The surface covered on this target, an internalin from Flavobacteriaceae, is a patch of strands and adjoining loops. Aromatic and aliphatic side chains lie alongside charged and polar ones, and stretches of backbone are open to hydrogen bonding. The binder is a nanobody, whose three binding loops are called CDR1, CDR2 and CDR3.

Target sequence: MVIDYPLYFTPNSDGYNDTWNIYSIDTQPDAIIYIFDRYGRLLKQLNPKGKGWDGTYNGNLMPTNDYWFTVEYREPKTNERKIMKAHFTLKR

Starting nanobody: DVQLVESGGGLVQAGGSLRLSCAASGFTGHVVVGYWGRQAPGKGREWVSGIIIIIDYPAYASSVKGRFTISRDNAKNTLYLQMNNLKPEDTALYYCARQEGGDGDVDDDPILHWGQGTQVTVSS

Computed backbone of the complex, before any changes:
Amino acid sequence: MVIDYPLYFTPNSDGYNDTWNIYSIDTQPDAIIYIFDRYGRLLKQLNPKGKGWDGTYNGNLMPTNDYWFTVEYREPKTNERKIMKAHFTLKR
Amino acid sequence: DVQLVESGGGLVQAGGSLRLSCAASGFTGHVVVGYWGRQAPGKGREWVSGIIIIIDYPAYASSVKGRFTISRDNAKNTLYLQMNNLKPEDTALYYCARQEGGDGDVDDDPILHWGQGTQVTVSS
């Protein structure tokens, strides 16, 4: 299975396309998704079926920067739990 | 009750070393991140080092990189900070923190738990 995700998102306060989530991750309801800043601080845990990350932490707008995620998921072919780490850009 | 108890602080001469420990108890969820922060007199809180536990991935503030090492012992539920080549500007109250995740069924804001801190004083 290839984990596909947006390389960036643009939360610009217009109420549209302001969130980030992994594409089609809702087919993996047991997936565990964490979002971190570049220092490794946990900013958000996402539900695979949820709305995604709006680029905030404790009510504050996170700045334009690279952010990281981990996703723990089940490989459909082998039924093996796998974890992947990658990054994306929040651009304001 | 979640408790985080720091130890290992003290008075040390510049160039010396200390190892801080943070023993944790009472957690009911997965602990996702452990980290150390510090607060010098008259200053705000400063992040020092963190570790993403599930992938064993450490990170450091630029001011301590190369001198400090974060580690953990999962069997003892303890987080460590090895501090080498200490400088007077490292003088601060050092506190640990842990962030828990949920079960993944709903979007969660991470729950942040703090310790009380252990004083580190570095004399010139």

Every structure here is predicted, and every effect comes from a model's scoring of the interface, not from measurement. Residues are numbered sequentially along each chain, without an antibody numbering scheme. Each design is made from and compared with the baseline, the best design so far, which at first is the starting nanobody.

Q: What happens with leucine in place of Gly101, in CDR3?

A: Predicted binding is reduced, and the baseline stays. Gly101 only grazes the target's Tyr34 and Gln45. The leucine design cannot be placed reliably on the target, so its contacts are unknown. The loop may depend on glycine's small size or flexibility.

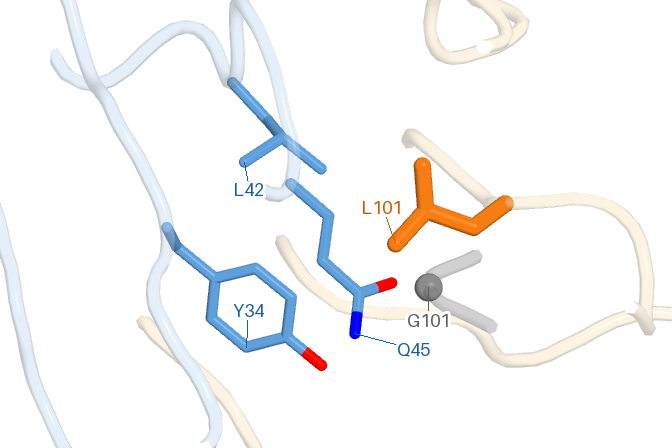
Leucine in place of Gly101 near target Tyr34, Leu42 and Gln45, with old side chains in gray, new ones in orange and target residues in blue. Only one of the repeated predictions is pictured each time, with dashes for its possible hydrogen bonds; only those that persist from model to model count as bonds in the text.

Q: How does the binder fare with phenylalanine in place of Val32, in CDR1?

A: It is predicted to bind far more weakly, so valine remains. Val32 rests against a hydrophobic cluster of target residues, Tyr34, Phe36 and Leu42. With phenylalanine, the model finds no dependable arrangement. A ring suits this cluster chemically, but there is probably too little room for one.

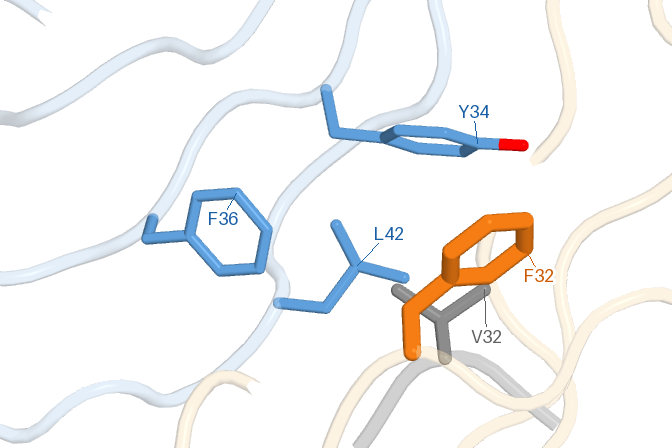
Phenylalanine in place of Val32, with target Tyr34, Phe36 and Leu42.

Q: What about tryptophan in place of Val32, together with leucine in place of Val106 in CDR3?

A: Predicted affinity falls, and neither change is kept. In the baseline, Val32 meets the hydrophobic cluster, while Val106 just brushes target Gln45 and Asn47. The new complex is too uncertain to interpret. Crowding at position 32 would fit both aromatic variants, though the leucine may contribute.

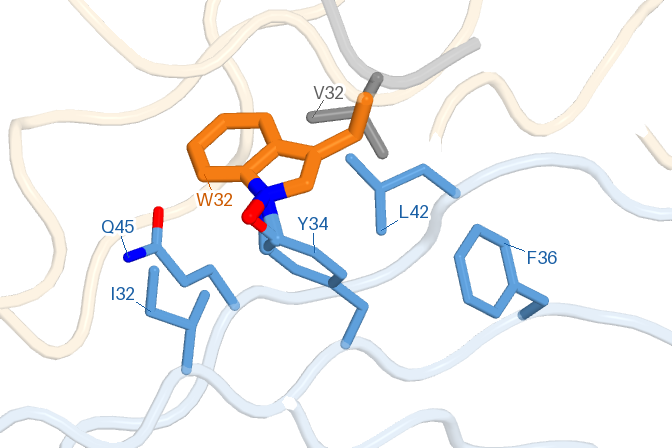
Tryptophan in place of Val32, with target Ile32, Tyr34, Phe36, Leu42 and Gln45.

Q: Suppose CDR3 has threonine in place of Asp108 and glutamine in place of Asp109. What follows?

A: Predicted binding is essentially unchanged, and the baseline stands. Thr108 keeps the backbone-to-backbone hydrogen bond with target Gln45 and also bonds to it through its side chain. Position 109 gives up a salt bridge with target Lys44, and instead lies against target Tyr57 and hydrogen bonds to the target's Asn58 and Leu43 backbone. The gains and the loss may cancel.

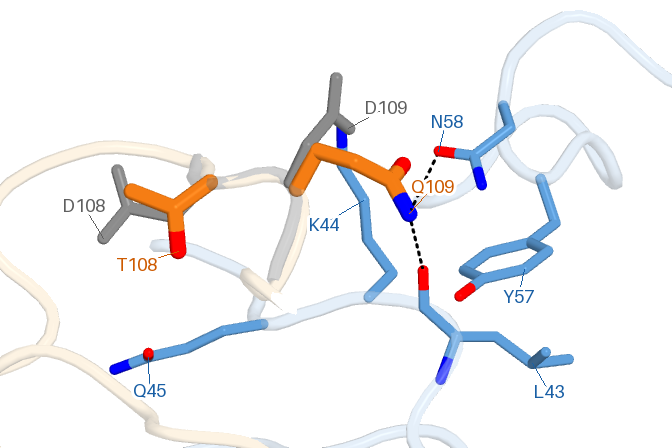
Threonine in place of Asp108 and glutamine in place of Asp109, with target Leu43, Lys44, Gln45, Tyr57 and Asn58.

Q: What is the effect of serine in place of Gly102 and alanine in place of Val106, both in CDR3?

A: The design is about level by the score and is not adopted. Ser102 retains the backbone hydrogen bond to target Gln45, and Ala106 settles against target Leu46, whereas valine makes only glancing contacts. The binder's Asp107 gains a backbone bond to target Lys44 as Asp108 loses its bond with Gln45, which suggests an even trade.

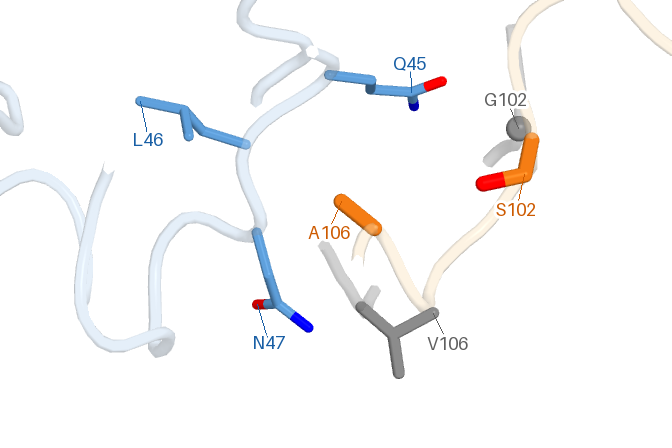
Serine in place of Gly102 and alanine in place of Val106 near target Gln45, Leu46 and Asn47, with the old binder overlaid on the new pose.

Q: What comes of proline in place of Ile55 in CDR2, with tyrosine in place of Gly102?

A: The pair is inferior by the score and is dropped. In the baseline, Ile55 lies against target Ile83 and Lys85, and the Gly102 backbone bonds to target Gln45. No trustworthy pose emerges after the changes. Proline could distort CDR2, or tyrosine could crowd CDR3, but the two cannot be separated.

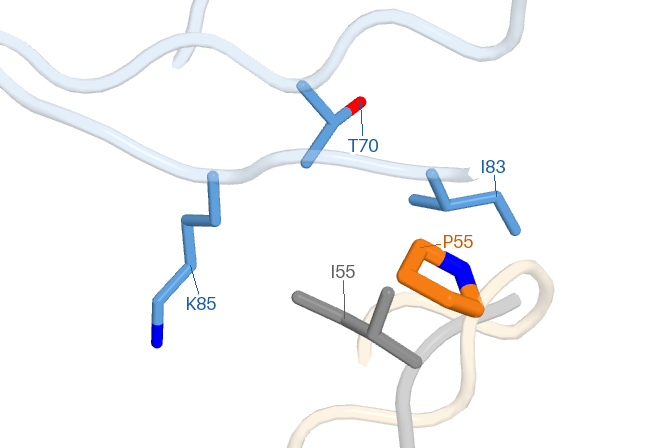
Proline in place of Ile55, with target Thr70, Ile83 and Lys85.

Q: And phenylalanine in place of the binder's Tyr57 in CDR2, with threonine in place of Val106?

A: Predicted affinity holds about steady, so the baseline remains. Without the tyrosine hydroxyl, position 57 loses its hydrogen bond to target Lys85 and most of its packing there. Thr106, like valine, scarcely reaches target Asn47. That hydrogen bond therefore seems dispensable.

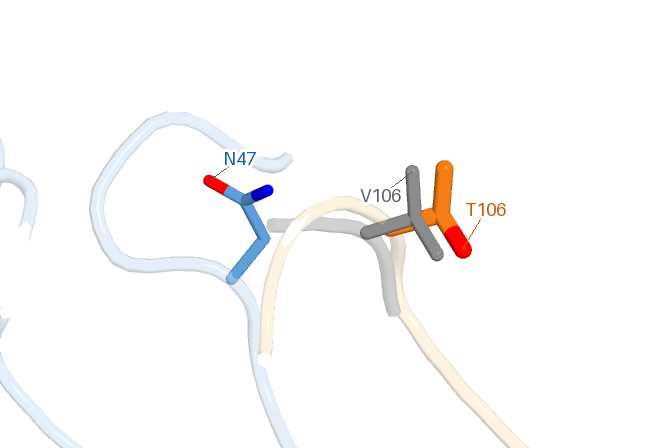
Threonine in place of Val106, with target Asn47.

Q: What if threonine in place of Val106 is paired with glycine in place of Asp108?

A: Predicted binding is about the same, and neither change carries forward. Thr106 stays at the fringe near target Asn47, and Gly108 loses the backbone bond with target Gln45. In CDR2, Ile54 gains contact with target Thr70, while the binder's Tyr57 stops packing against target Lys85. These shifts may offset one another.

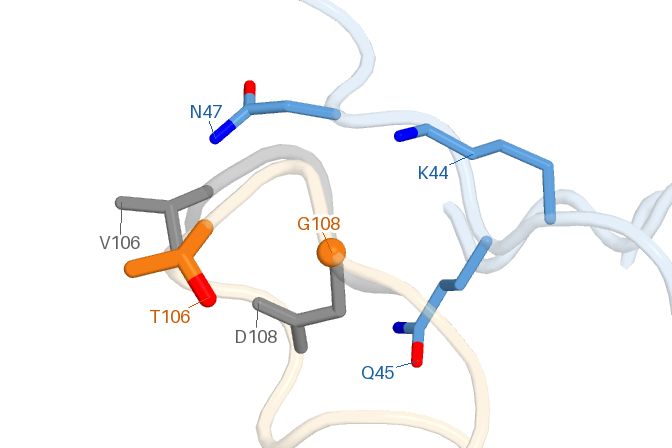
Glycine in place of Asp108 and threonine in place of Val106, with target Lys44, Gln45 and Asn47.

Q: What does serine in place of Asp108 do alone?

A: Predicted binding is improved, and this design becomes the baseline. Both residues make the same backbone hydrogen bond with target Gln45, so the contacts do not explain the gain. Serine may suit the loop's shape. Simply removing the charge is a doubtful explanation, since threonine and glycine bring no gain here, although each comes with a second change.

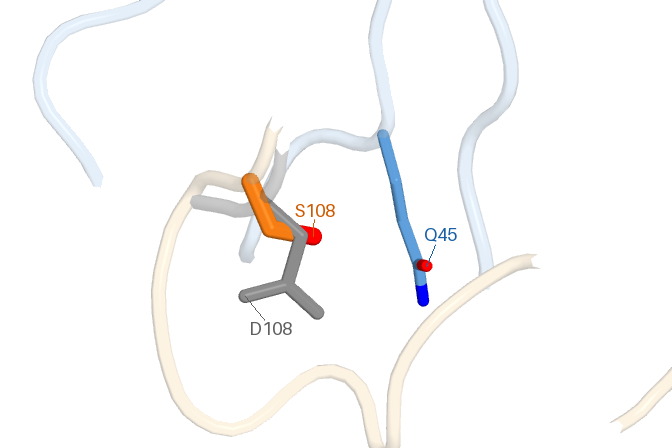
Serine in place of Asp108, with target Gln45.

Q: With Ser108 present, how does leucine in place of Gly101 fare?

A: Predicted affinity falls sharply, and glycine stays. Its light contact with target Tyr34 and Gln45 gives way to a complex that cannot be modelled with confidence. A residue that hardly touches the target can apparently still matter to its loop.

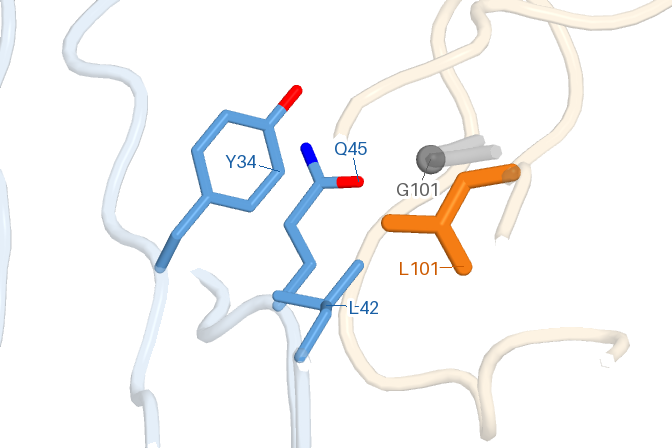
Leucine in place of Gly101, with target Tyr34, Leu42 and Gln45.

Q: What results from histidine in place of Gly102 and tyrosine in place of Gly104, in CDR3?

A: The design is predicted to bind more weakly and is set aside. His102 preserves the backbone bond to target Gln45, but Tyr104 loses glycine's bond to target Asn47 and finds no lasting partner. The binder's Asp107 also lets go of target Leu46 and Asn47. The losses point toward position 104, without isolating it.

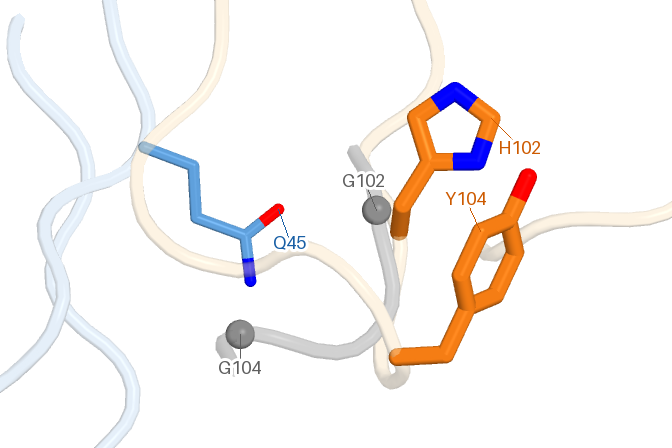
Histidine in place of Gly102 and tyrosine in place of Gly104, with target Gln45 and the old binder overlaid on the new pose.

Q: How about leucine in place of Ile55 in CDR2, and serine in place of Pro110 in CDR3?

A: Predicted binding is reduced, leaving the baseline as it is. Leu55 reaches target Thr70 and Ile83 as well as Lys85. Pro110 nestles against target Leu42, Leu43 and Tyr57, whereas serine hydrogen bonds to these residues and packs only against Leu42. Added contacts do not ensure a gain: they may fail to repay the loss of proline's rigidity and nonpolar surface, or of isoleucine's shape.

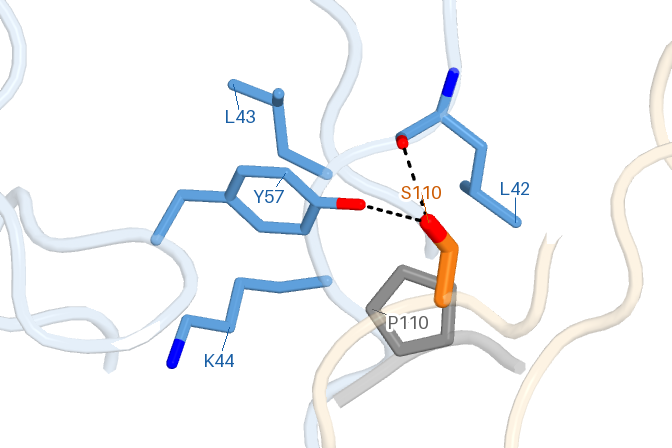
Serine in place of Pro110, with target Leu42, Leu43, Lys44 and Tyr57.

Q: What happens with arginine in place of His30 in CDR1, and aspartate in place of the binder's Tyr57 in CDR2?

A: Predicted affinity rises, and both changes join the baseline. His30 has no stable target contact, but the longer arginine forms a salt bridge with target Glu72 and a hydrogen bond to target Tyr34. Asp57 replaces tyrosine's hydrogen bond and packing at target Lys85 with a salt bridge. Matching the target's charges is a plausible cause, though either change could supply most of the gain.

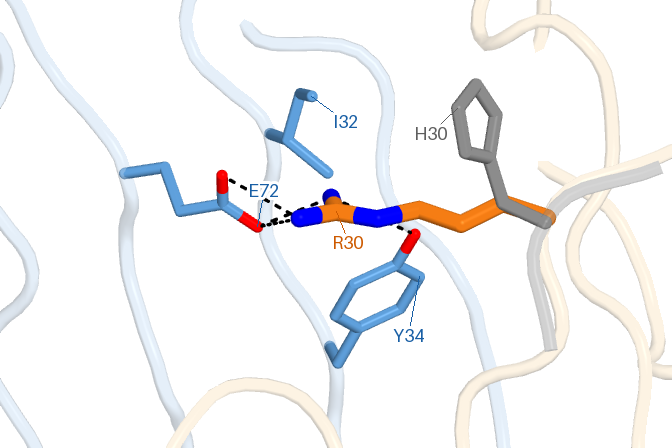
Arginine in place of His30, with target Ile32, Tyr34 and Glu72.

Q: Suppose CDR3 carries asparagine in place of Gly104 and threonine in place of Asp109. What then?

A: This design is inferior by the score and is not kept. Asn104 bonds to the backbone of target Ala31, and glycine's bond to target Asn47 disappears. Thr109 forfeits the salt bridge with target Lys44 and merely skims target Asn58. The binder's Arg30 also loses its bond to target Tyr34. Either change could be responsible.

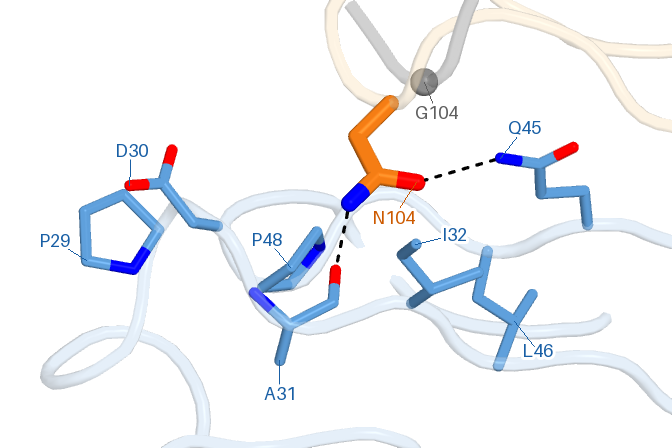
Asparagine in place of Gly104, with target residues including Ala31, Gln45 and Leu46.

Q: What is the effect of tyrosine in place of Val33 in CDR1, with leucine in place of Asp107 in CDR3?

A: Predicted binding is greatly reduced, so both are discarded. Val33 sits against target Phe36, while tyrosine reaches instead to the target loop from Tyr39 to Arg41. Leu107 loses aspartate's packing against target Leu46 and its hydrogen bonds to the target backbone at Asn47 and Lys51, which a nonpolar side chain cannot make. The binder's Asp105 and Ser108 lose backbone bonds too, suggesting a wider disturbance of CDR3.

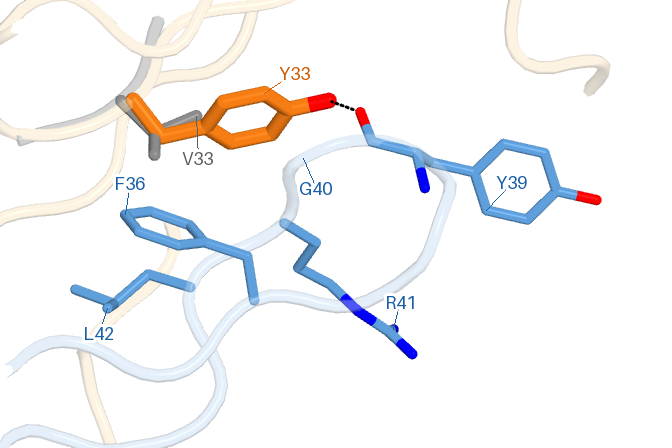
Tyrosine in place of Val33, with target Phe36 and Tyr39 through Leu42.

Q: What about proline in place of Gln99 and aspartate in place of Ser108, both in CDR3?

A: The nanobody is predicted to bind more weakly, and the baseline holds. Pro99 still touches target Leu42 but lacks glutamine's hydrogen bond to its backbone. Binder positions 108 and 102 both lose their bonds with target Gln45. Aspartate already ranks below serine at 108, so proline's share is uncertain.

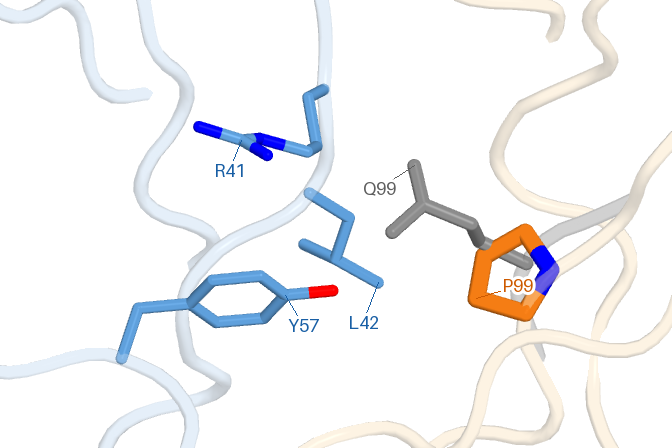
Proline in place of Gln99, with target Arg41, Leu42 and Tyr57.

Q: What follows from alanine in place of Gly34 in CDR1, and threonine in place of Leu112 in CDR3?

A: The design is predicted to bind more tightly and becomes the baseline. Neither original residue has a steady target contact, nor does Ala34, and Thr112 only brushes target Tyr57. The contacts leave this gain unexplained. One or both changes may help support the loops from within the nanobody.

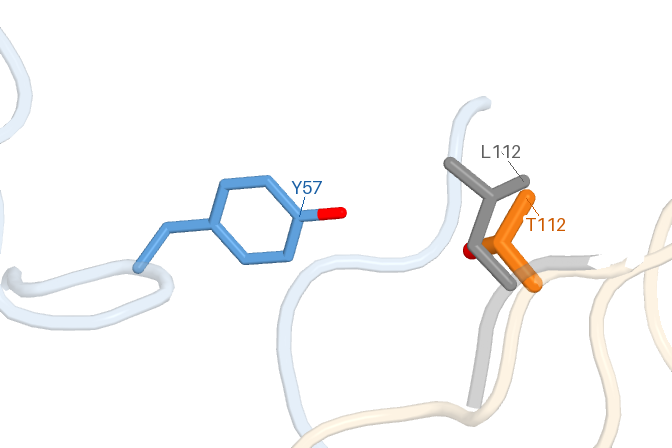
Threonine in place of Leu112, with target Tyr57.

Q: How does the binder respond to valine in place of Tyr35 in CDR1, and leucine in place of Ile52 in CDR2?

A: Predicted affinity falls steeply, and neither is retained. Tyr35 lies against target Arg41, a contact the shorter valine does not make. Leu52 keeps isoleucine's contact with target Phe36 but loses target Gly40, as does the binder's Val33. The binder's Ile54 also shifts from target Tyr34 toward Glu72. Together, the changes probably loosen the fit around the target's Gly40 loop.

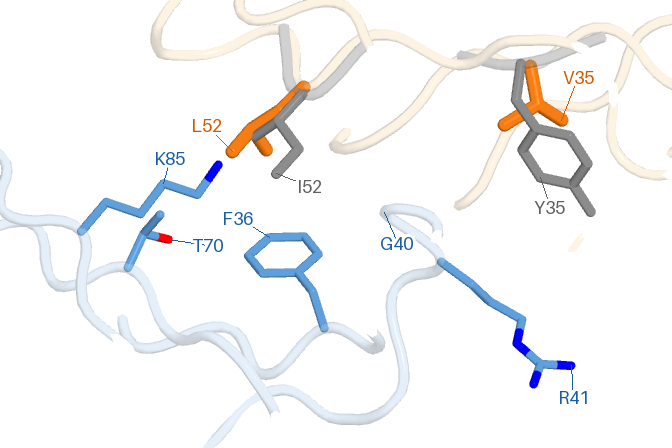
Valine in place of Tyr35 and leucine in place of Ile52, with target Phe36, Gly40, Arg41, Thr70 and Lys85.

Q: On this baseline, what does leucine in place of Gly101 do?

A: It is far inferior by the score, and glycine is retained. Leucine packs against target Tyr34, Leu42 and Gln45, which glycine only grazes, and binder residues 106 and 107 gain contacts. However, the binder's Gly102 loses its bond to target Gln45, and Ile54 parts from target Thr70 and Ile83. Making room for leucine seems to displace other parts of the interface.

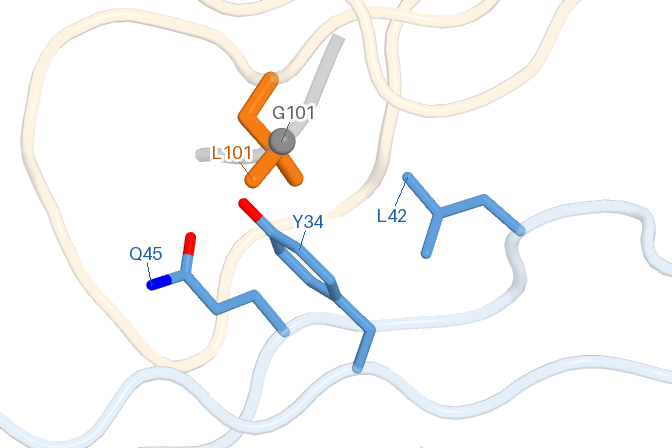
Leucine in place of Gly101, beside target Tyr34, Leu42 and Gln45.

The best design in the series carries Arg30, Ala34, Asp57, Ser108 and Thr112. It is predicted to bind far more tightly than the starting nanobody, and its interface is modelled with confidence.

Final sequence: DVQLVESGGGLVQAGGSLRLSCAASGFTGRVVVAYWGRQAPGKGREWVSGIIIIIDDPAYASSVKGRFTISRDNAKNTLYLQMNNLKPEDTALYYCARQEGGDGDVDSDPITHWGQGTQVTVSS

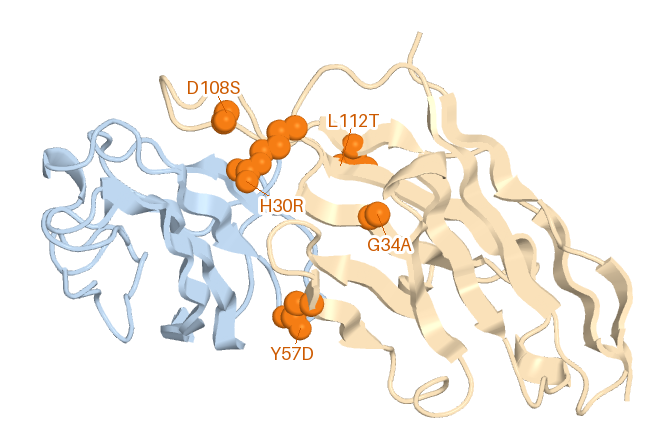
The whole final complex, with the target in pale blue, the binder in pale orange and side chains that differ from the start as orange spheres.

For this target, the predictions favor compact, branched hydrophobic side chains over the nonpolar patch. The binder's Val32, Val33 and Ile52 cover target Tyr34, Phe36, Gly40 and Leu42, while Ile54 and Ile55 extend the packing to target Ile83. The binder's aromatic Tyr35 and framework Trp47 meet target Arg41 and Tyr39. Around this core, the favored design pairs opposite charges: Arg30 with target Glu72, Asp57 with target Lys85, and Asp109 with target Lys44, although glutamine at 109 is tolerated alongside Thr108.

Along the target's stretch from Leu42 to Asn47, the predictions favor a CDR3 that hydrogen bonds largely through its backbone, with glycine at 101 and 104, serine at 108, and Gln99 and Pro110 against target Leu42. Position 106 tolerates alanine or threonine in the pairs tried, and Ala34 with Thr112 is favored despite little direct contact. The clearest things to avoid are leucine at 101 and aromatic bulk at 32. On the less direct evidence of paired changes, the predictions also disfavor enlarging Val33 or Gly104, shortening Tyr35, making Asp107 nonpolar, or trading Pro110 for a flexible polar residue.